The target is a glutaredoxin-like protein from jawed vertebrates, and the binder is a helical miniprotein of 83 residues.

Target sequence: MYLLHYLNLGQSSKSVLELLLRRMSTHSKDLPVLTLFTKDSCTLCEEAKEELEPYRHRFMLQEVDITVPENSVWYERYKYDIPVFHLNGQFLMMHKVNFKILEKRLTKLEEESNQSA

Starting binder sequence: GLSPKERRELRDFLQQFFNYIIYEFFPDDDQDIVYEYMEELKALAREILESGNPGKFKSVMEPFLNRHGIDFDDAYEMHLALQ

This is the structural model for those sequences.
């Protein structure tokens, strides 16, 4: 809560901009990050992204290419298991999209976000 | 022995079961530790597959689950409900 910014009446135009940025930031902050561990020419990974299209508004998609040198830890961990998904940095599912698990976890996070608001 | 189709179905089932175990019982753990558990579960799955005996599923999985305070029958029933 940027309460102190609201109390600064001498900067009303700045306060309105910060309110708008806070709404955008809170909205982005409320969206969980779904990380897809993938590589170039991963057909199953592309199919998984297509299956996730109806859910794209409920998370921020982060793709991690496991074949780049900086990601060698992920390559050794997941090279035989991609597509692998983490949600907010924690393992969620691998090999294919599990819609029941995805829906359950997204709904839980959305409920927690609404209760915190 | 298992037919090739039955072996693929067993492999798919075992993969989804251990994915469920990680998802349900270790969601907040350190991901390096979660990876170690994934590797243990993969080794257990290989043991079951190499035996060719699906009846070993409970006896092979239960020691791992018990070490983590997980009841096999509860986890199995919950997994089936999510499939």
């Amino acid at each position: 809560m940027y309460l102190l910014h609201y109390l600064n009446l001498g900067q009303s135009s700045k306060s309105v901009l910060e309110l708008l940025l806070r709404r955008m930031s809170t909205h982005s902050k409320d969206l969980p990050v779904l990380t897809l561990f993938t590589k170039d020419s991963c057909t199953l990974c592309e199919e998984a992204k297509e299956e996730l299209e109806p859910y794209r508004h409920r998370f921020m998609l982060q793709e991690v290419d496991i074949t780049v040198p900086e990601n060698s830890v992920w390559y050794e961990r997941y090279k035989y298991d991609i597509p692998v998904f983490h949600l907010n940095g924690q393992f969620l599912m691998m090999h294919k999209v599990n819609f029941k698990i995805l829906e359950k976890r997204l709904t839980k996070l959305e409920e927690e976000s609404n209760q915190s608001a | 022995g298992l037919s090739p189709k039955e072996r693929r179905e067993l492999r798919d089932f075992l993969q989804q079961f251990f994915n469920y175990i990680i998802y349900e019982f270790f969601p907040d753990d350190d991901q390096d530790i979660v990876y170690e558990y994934m590797e243990e579960l993969k080794a257990l799955a290989r043991e079951i597959l190499e035996s060719g005996n699906p009846g070993k599923f409970k006896s092979v999985m239960e020691p791992f689950l018990n070490r983590h305070g997980i009841d096999f029958d509860d986890a199995y029933e919950m997994h089936l409900a999510l499939q």

The site centres on a strand region of the target carrying the hydrophobic residues F91, L92, M93 and M94, followed by a loop with H95, K96 and N98. The target's R77, Y78 and D81 form one flank, and a helix bearing K100, I101, K104 and R105 forms the other. The binder meets this surface mainly with its first two helices.

All structures and effects on binding here are computed predictions, not measurements. Each step mutates the incumbent, the best design so far, and is compared with it.

## Step 1: M38Y

Does the M38Y variant outperform the starting design at binding? Result: no, it is predicted to underperform badly.

M38, on binder helix 2, rests against the target's F91 and M94. With tyrosine there, the binder has no reliable placement. A flexible methionine probably fits this hydrophobic patch in a way that a rigid, bulkier ring cannot.

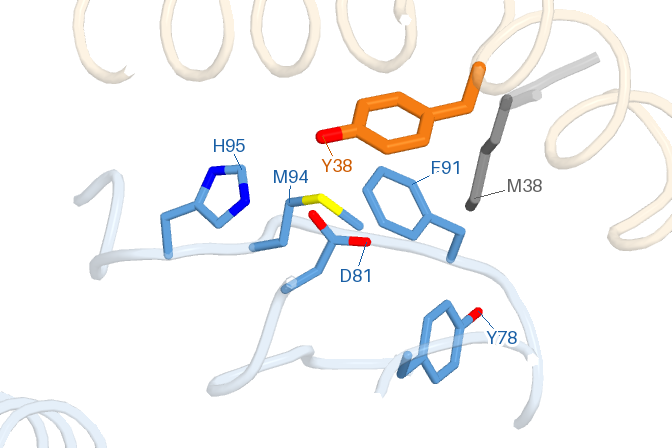
M38Y, with the old side chain in gray, the new one in orange, and target residues including F91 and M94 in blue. In every panel, a dashed line is a polar contact in that particular model; a bond that most other predictions lack is treated as absent in the text.

## Step 2: Y23R

Is Y23R positive, negative or null for affinity? Result: strongly negative, by the prediction.

Y23, on helix 1, lies against the target's L92, I101 and R105. Arginine brings positive charge toward an already basic flank, which may be why the variant finds no convincing position.

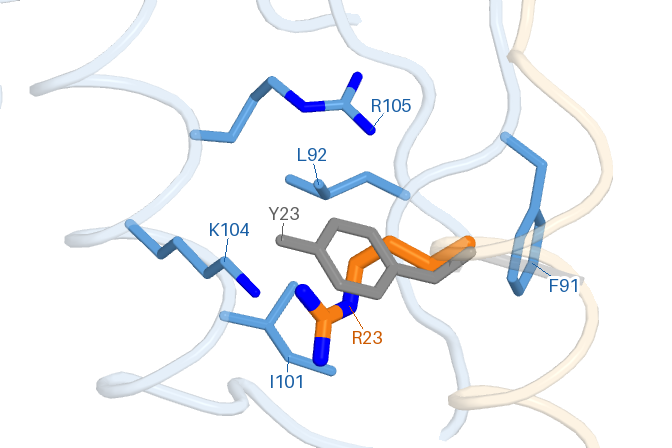
Y23R laid onto the incumbent's pose, near target L92, I101, K104 and R105.

## Step 3: D28S/Q31H

Does D28S/Q31H compromise recognition of the target? Result: yes, predicted recognition is compromised.

The binder's loop residue D28 only grazes target Q90. Q31, on helix 2, contacts target G89 and Q90 and hydrogen bonds to the backbone of F91. The variant's docking is uncertain. Disturbing that bond is a plausible cause, though neither mutation is tested alone.

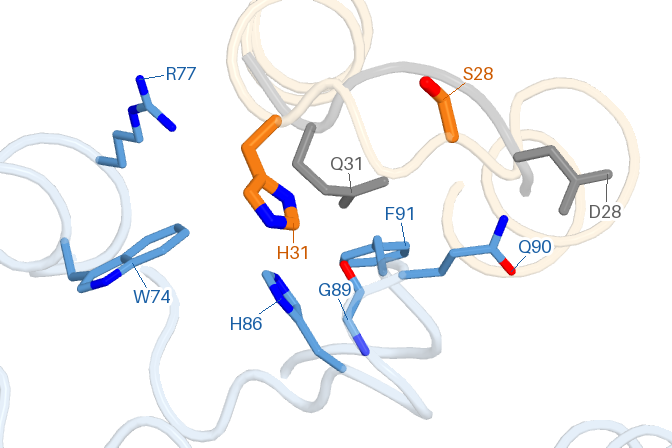
D28S/Q31H, with target residues including G89, Q90 and F91.

## Step 4: Q15F/M38Y

Does Q15F/M38Y outperform the incumbent at binding? Result: no, it is predicted to underperform.

Q15, on helix 1, sits against target H95, while binder M38 covers target F91 and M94. As with M38Y alone, no dependable complex emerges. The setback is smaller, so phenylalanine may compensate a little, but there are no contacts to show how.

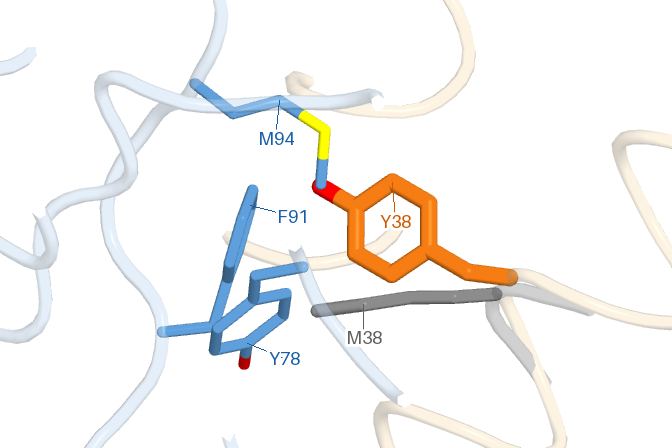
M38Y from the double mutant, laid onto the incumbent's pose beside target Y78, F91 and M94.

## Step 5: D29E

Is D29E positive, negative or null for affinity? Result: positive, the prediction says, and this variant becomes the incumbent.

The mutation lengthens a binder loop side chain by one carbon and keeps its charge. Neither version touches the target consistently, so the contacts do not explain the gain.

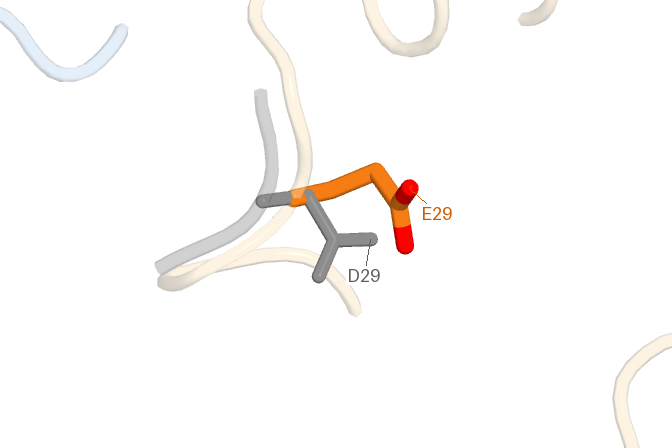
D29E, with no target residue close enough to draw.

## Step 6: Q15I

Does Q15I compromise recognition? Result: no, predicted recognition is essentially unaffected, and the incumbent stays.

Isoleucine keeps the contact with target H95 and reaches M94 too. Elsewhere, binder Q16 gains a hydrogen bond to target N98, binder N19 shifts its packing from target F91 and M94 to M93, and binder Y23 trades target L92 for K104. These gains and losses may simply cancel.

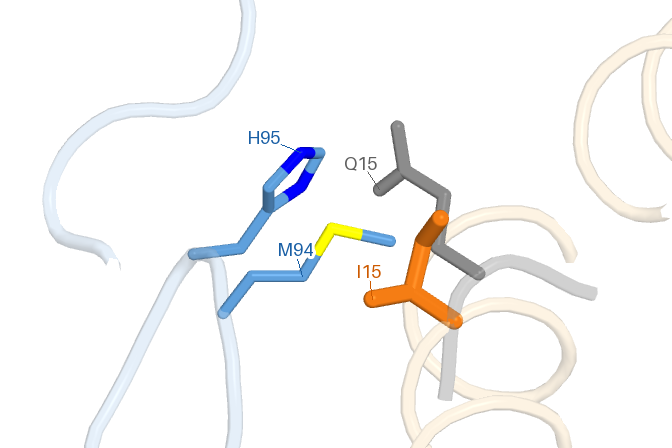
Q15I beside target M94 and H95.

## Step 7: I22V/P27M

Does I22V/P27M outperform the incumbent? Result: no, its modelled binding is far poorer.

I22, on helix 1, leans on target F91, while the binder's loop residue P27 just brushes target Q90. The variant cannot be placed with confidence. Valine may be too short to cover the ring, losing proline may loosen the loop, or both.

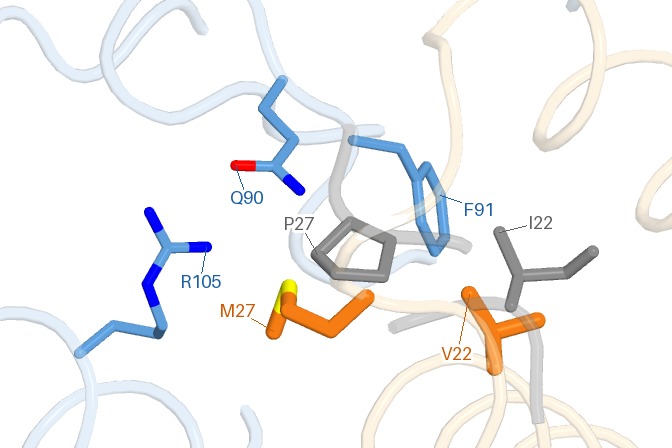
I22V/P27M, with target Q90, F91 and R105.

## Step 8: K42S

Is K42S positive, negative or null for affinity? Result: it is predicted to be strongly negative.

K42, on helix 2, forms a salt bridge with target D81, an acid in a largely basic site. Serine has neither the charge nor the reach to replace it, which likely explains why the binding mode becomes unclear.

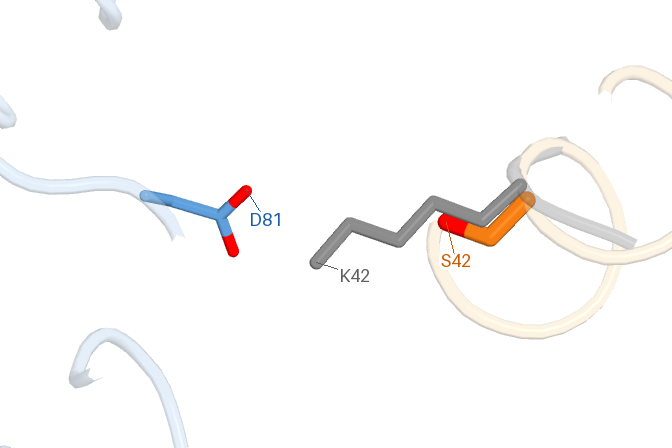
K42S laid onto the incumbent's pose, beside target D81.

## Step 9: Q16S

Does Q16S compromise recognition? Result: yes, predicted recognition suffers severely.

Q16, on helix 1, lies along target K96. Serine is also polar, yet gives no trustworthy complex, suggesting that this position needs length to reach the target's loop.

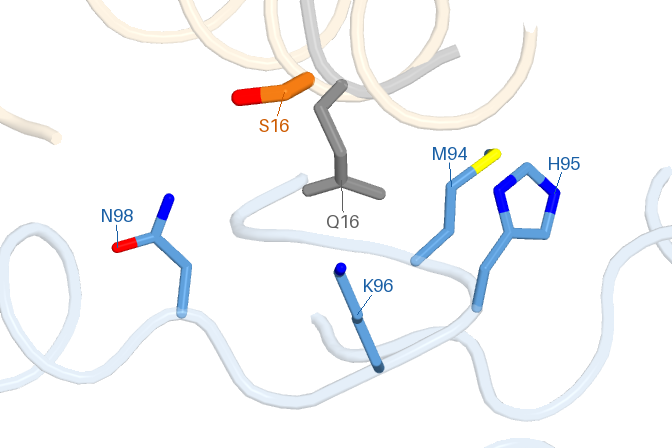
Q16S, with target M94, H95, K96 and N98.

## Step 10: D32A

Does D32A outperform the incumbent at binding? Result: no, it is expected to fall far short.

D32, on helix 2, makes a salt bridge with target R77. Alanine removes the charge, and the binder's position becomes doubtful. Together with K42S, this suggests that helix 2 depends on charge pairs on either side of its hydrophobic middle.

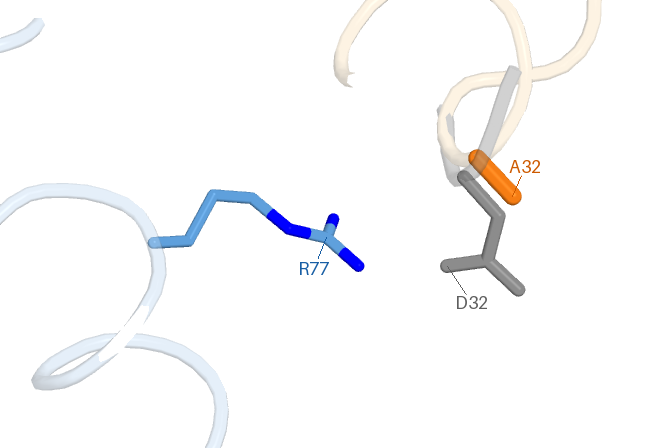
D32A beside target R77.

## Step 11: L82Y

Is L82Y positive, negative or null for affinity? Result: strongly negative, as computed.

L82, on binder helix 4, only skims target N98, K100 and I101, yet the tyrosine variant has no reliable docking. Such light contacts do not readily explain so large a loss.

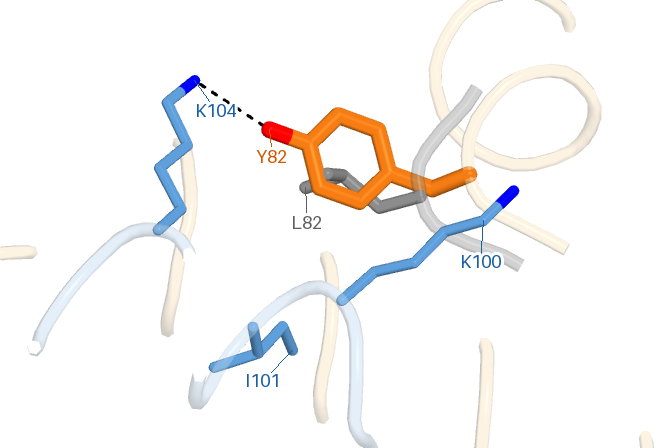
L82Y, with target K100, I101 and K104.

## Step 12: I22E/Y35G

Does I22E/Y35G compromise recognition? Result: yes, heavily, according to the prediction.

Binder I22 contacts target F91, and Y35, on helix 2, lies against target R77. No convincing interface remains in the variant. Glutamate puts charge beside a hydrophobic ring, while glycine removes a packing surface and tends to destabilize helices, so either could be responsible.

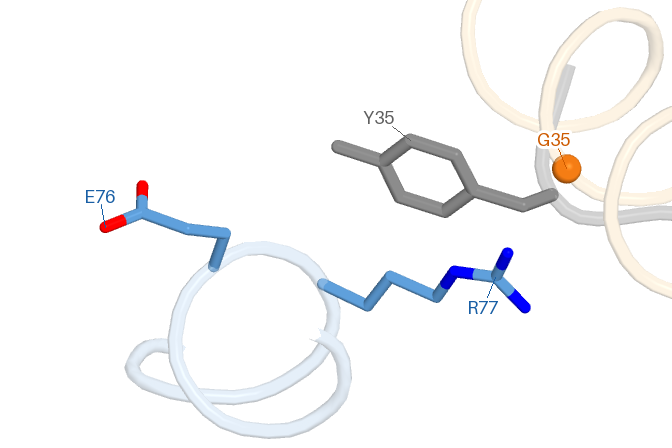
Y35G from the double mutant, laid onto the incumbent's pose near target E76 and R77.

## Step 13: Y20V/Y23S

Does Y20V/Y23S outperform the incumbent at binding? Result: yes, it is predicted to outperform it by a wide margin. Both mutations are carried forward alongside D29E.

On helix 1, Y20 has no lasting target contact, whereas V20 lightly touches target I101. Binder S23 gives up the tyrosine's packing and makes a backbone hydrogen bond with target R105. Binder L82 now settles against target K100 and I101 and forms a backbone hydrogen bond with N98, although binder N19 loses its packing against target M94.

Removing two large rings may let the binder's last helix approach the target. The credit belongs to the pair, since neither mutation is isolated.

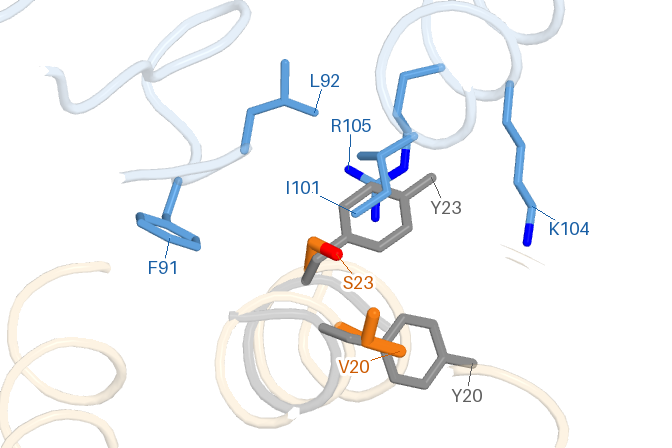
Y20V/Y23S, with target residues including L92, I101 and R105.

## Step 14: V34A/Y35K

Is V34A/Y35K positive, negative or null for affinity? Result: the modelled effect is strongly negative.

On helix 2, V34 makes glancing contact with target F91, and Y35 rests on target R77. The variant's placement is unreliable. Swapping an aromatic ring for a positive charge beside arginine is a likely culprit, but the smaller alanine could contribute.

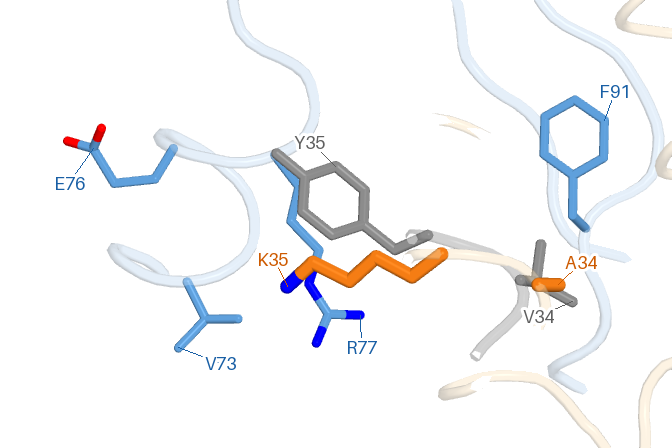
V34A/Y35K laid onto the incumbent's pose, with target V73, E76, R77 and F91.

## Step 15: L82Y with V20 and S23

Does L82Y compromise recognition in this background? Result: yes, predicted recognition is badly compromised.

Binder Y82 still contacts target K100 and I101, and adds packing and a hydrogen bond with K104. However, leucine's backbone hydrogen bond with target N98 disappears. Tyrosine fares poorly in both backgrounds, perhaps because its bulk keeps the end of the binder from seating well.

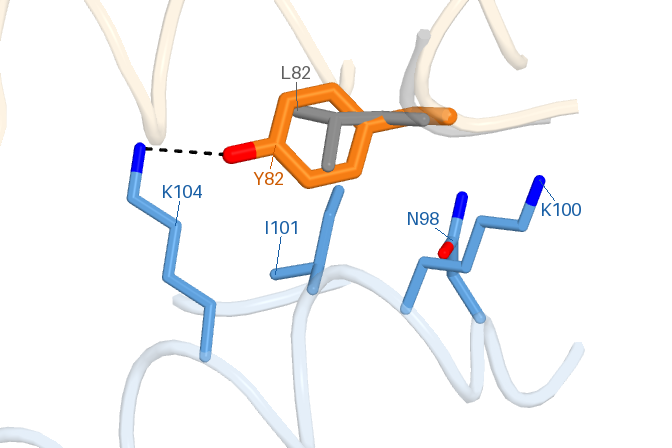
L82Y, with target N98, K100, I101 and K104.

## Step 16: E24P/P27D

Does E24P/P27D outperform the incumbent? Result: no, its computed binding is much worse.

E24, on helix 1, forms salt bridges with target K104 and R105, while binder P27 sits at the fringe of target Q90 and R105. The variant has no well-defined binding mode. Proline at 24 removes the acid and may distort the helix, and aspartate at 27 may alter the loop. Their effects cannot be separated here.

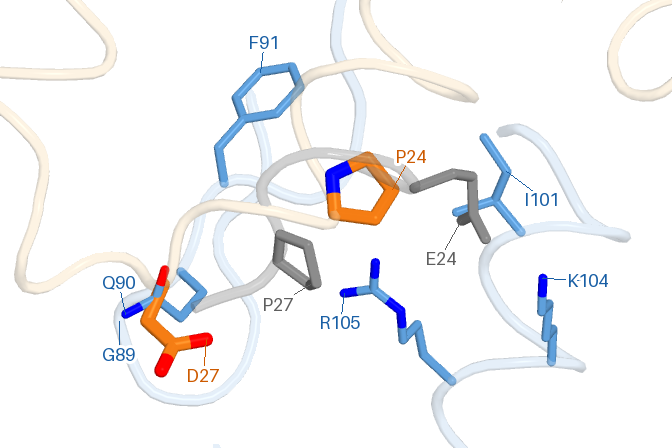
E24P/P27D laid onto the incumbent's pose, with target residues including Q90, K104 and R105.

## Step 17: Q15I with V20 and S23

Is Q15I positive, negative or null for affinity in this background? Result: positive, as predicted for this variant, which becomes the incumbent.

Isoleucine contacts target H95 just as glutamine does, and the differences lie elsewhere. Binder D12 gains a salt bridge with target K96, and binder F18 reaches target F91. Binder Q16 leaves target K96 to hydrogen bond with N98, while binder Q31 loses a hydrogen bond to target Q90.

Isoleucine may subtly reseat helix 1. Since it is neutral in step 6, its benefit appears to depend on Y20V/Y23S.

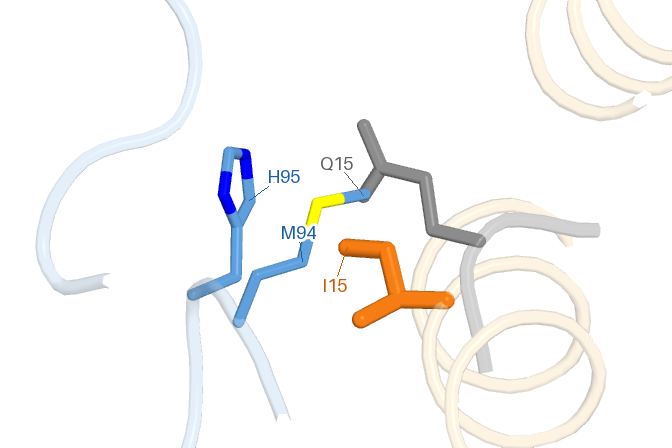
Q15I next to target M94 and H95.

## Step 18: S23D

Does S23D compromise recognition? Result: yes, modelled recognition declines.

In the incumbent, binder S23 rests against target L92. Aspartate instead contacts target I101 and forms salt bridges with K104 and R105. Binder I15 and V34 also gain contacts, with target M94 and F91 respectively. But binder F18 loses its hold on both of those residues, and binder E24 stops packing against target K104. The new charge pairs may pull helix 1 away from more valuable hydrophobic contacts.

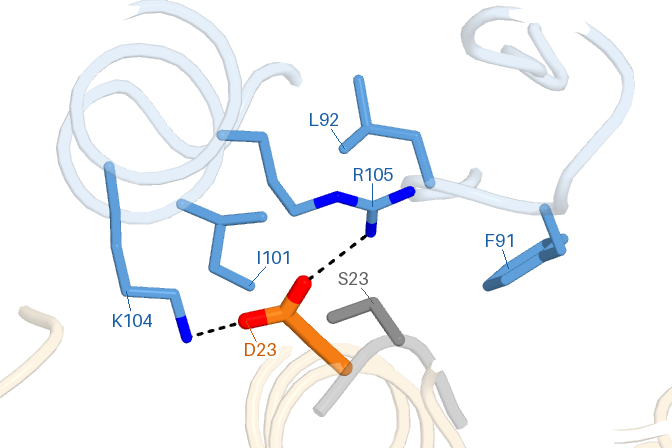
S23D, with target F91, L92, I101, K104 and R105.

## What the target wants

The best design is the step 17 variant, Q15I/Y20V/Y23S/D29E, which is predicted to bind far better than the start and has a confidently modelled interface.

Final binder sequence: GLSPKERRELRDFLIQFFNVIISEFFPDEDQDIVYEYMEELKALAREILESGNPGKFKSVMEPFLNRHGIDFDDAYEMHLALQ

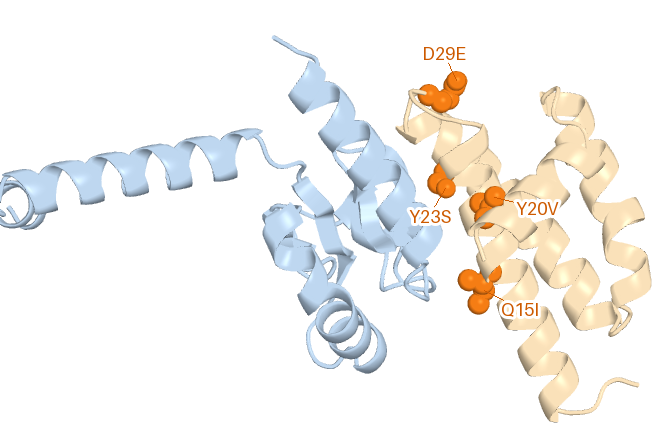
The final complex, with the target in pale blue, the binder in pale orange and the side chains that differ from the start as orange spheres.

The predictions favor a snug hydrophobic centre, with binder F18, I22 and M38 gathered around target F91, F18 also covering M94, and binder I15 against target H95. Binder N19 and Q31 supply amides that hydrogen bond to the target's backbone at M94 and F91, and the long polar side chain of binder Q16 reaches target N98.

Around that centre, they favor complementary charges: binder D12, E24, D32 and K42 opposite target K96, K104, R77 and D81, respectively. They also favor an aromatic ring at binder position 35, small uncharged residues at 20 and 23 taken together, and leucine at 82 against the target's helix. Glutamate at binder position 29 helps for reasons the contacts do not reveal.

The predictions argue against tyrosine at binder positions 38 or 82, charge of either sign at 23, shortening Q16, and removing the salt bridges of helix 2. An added polar contact deserves caution when it displaces central packing or a backbone hydrogen bond.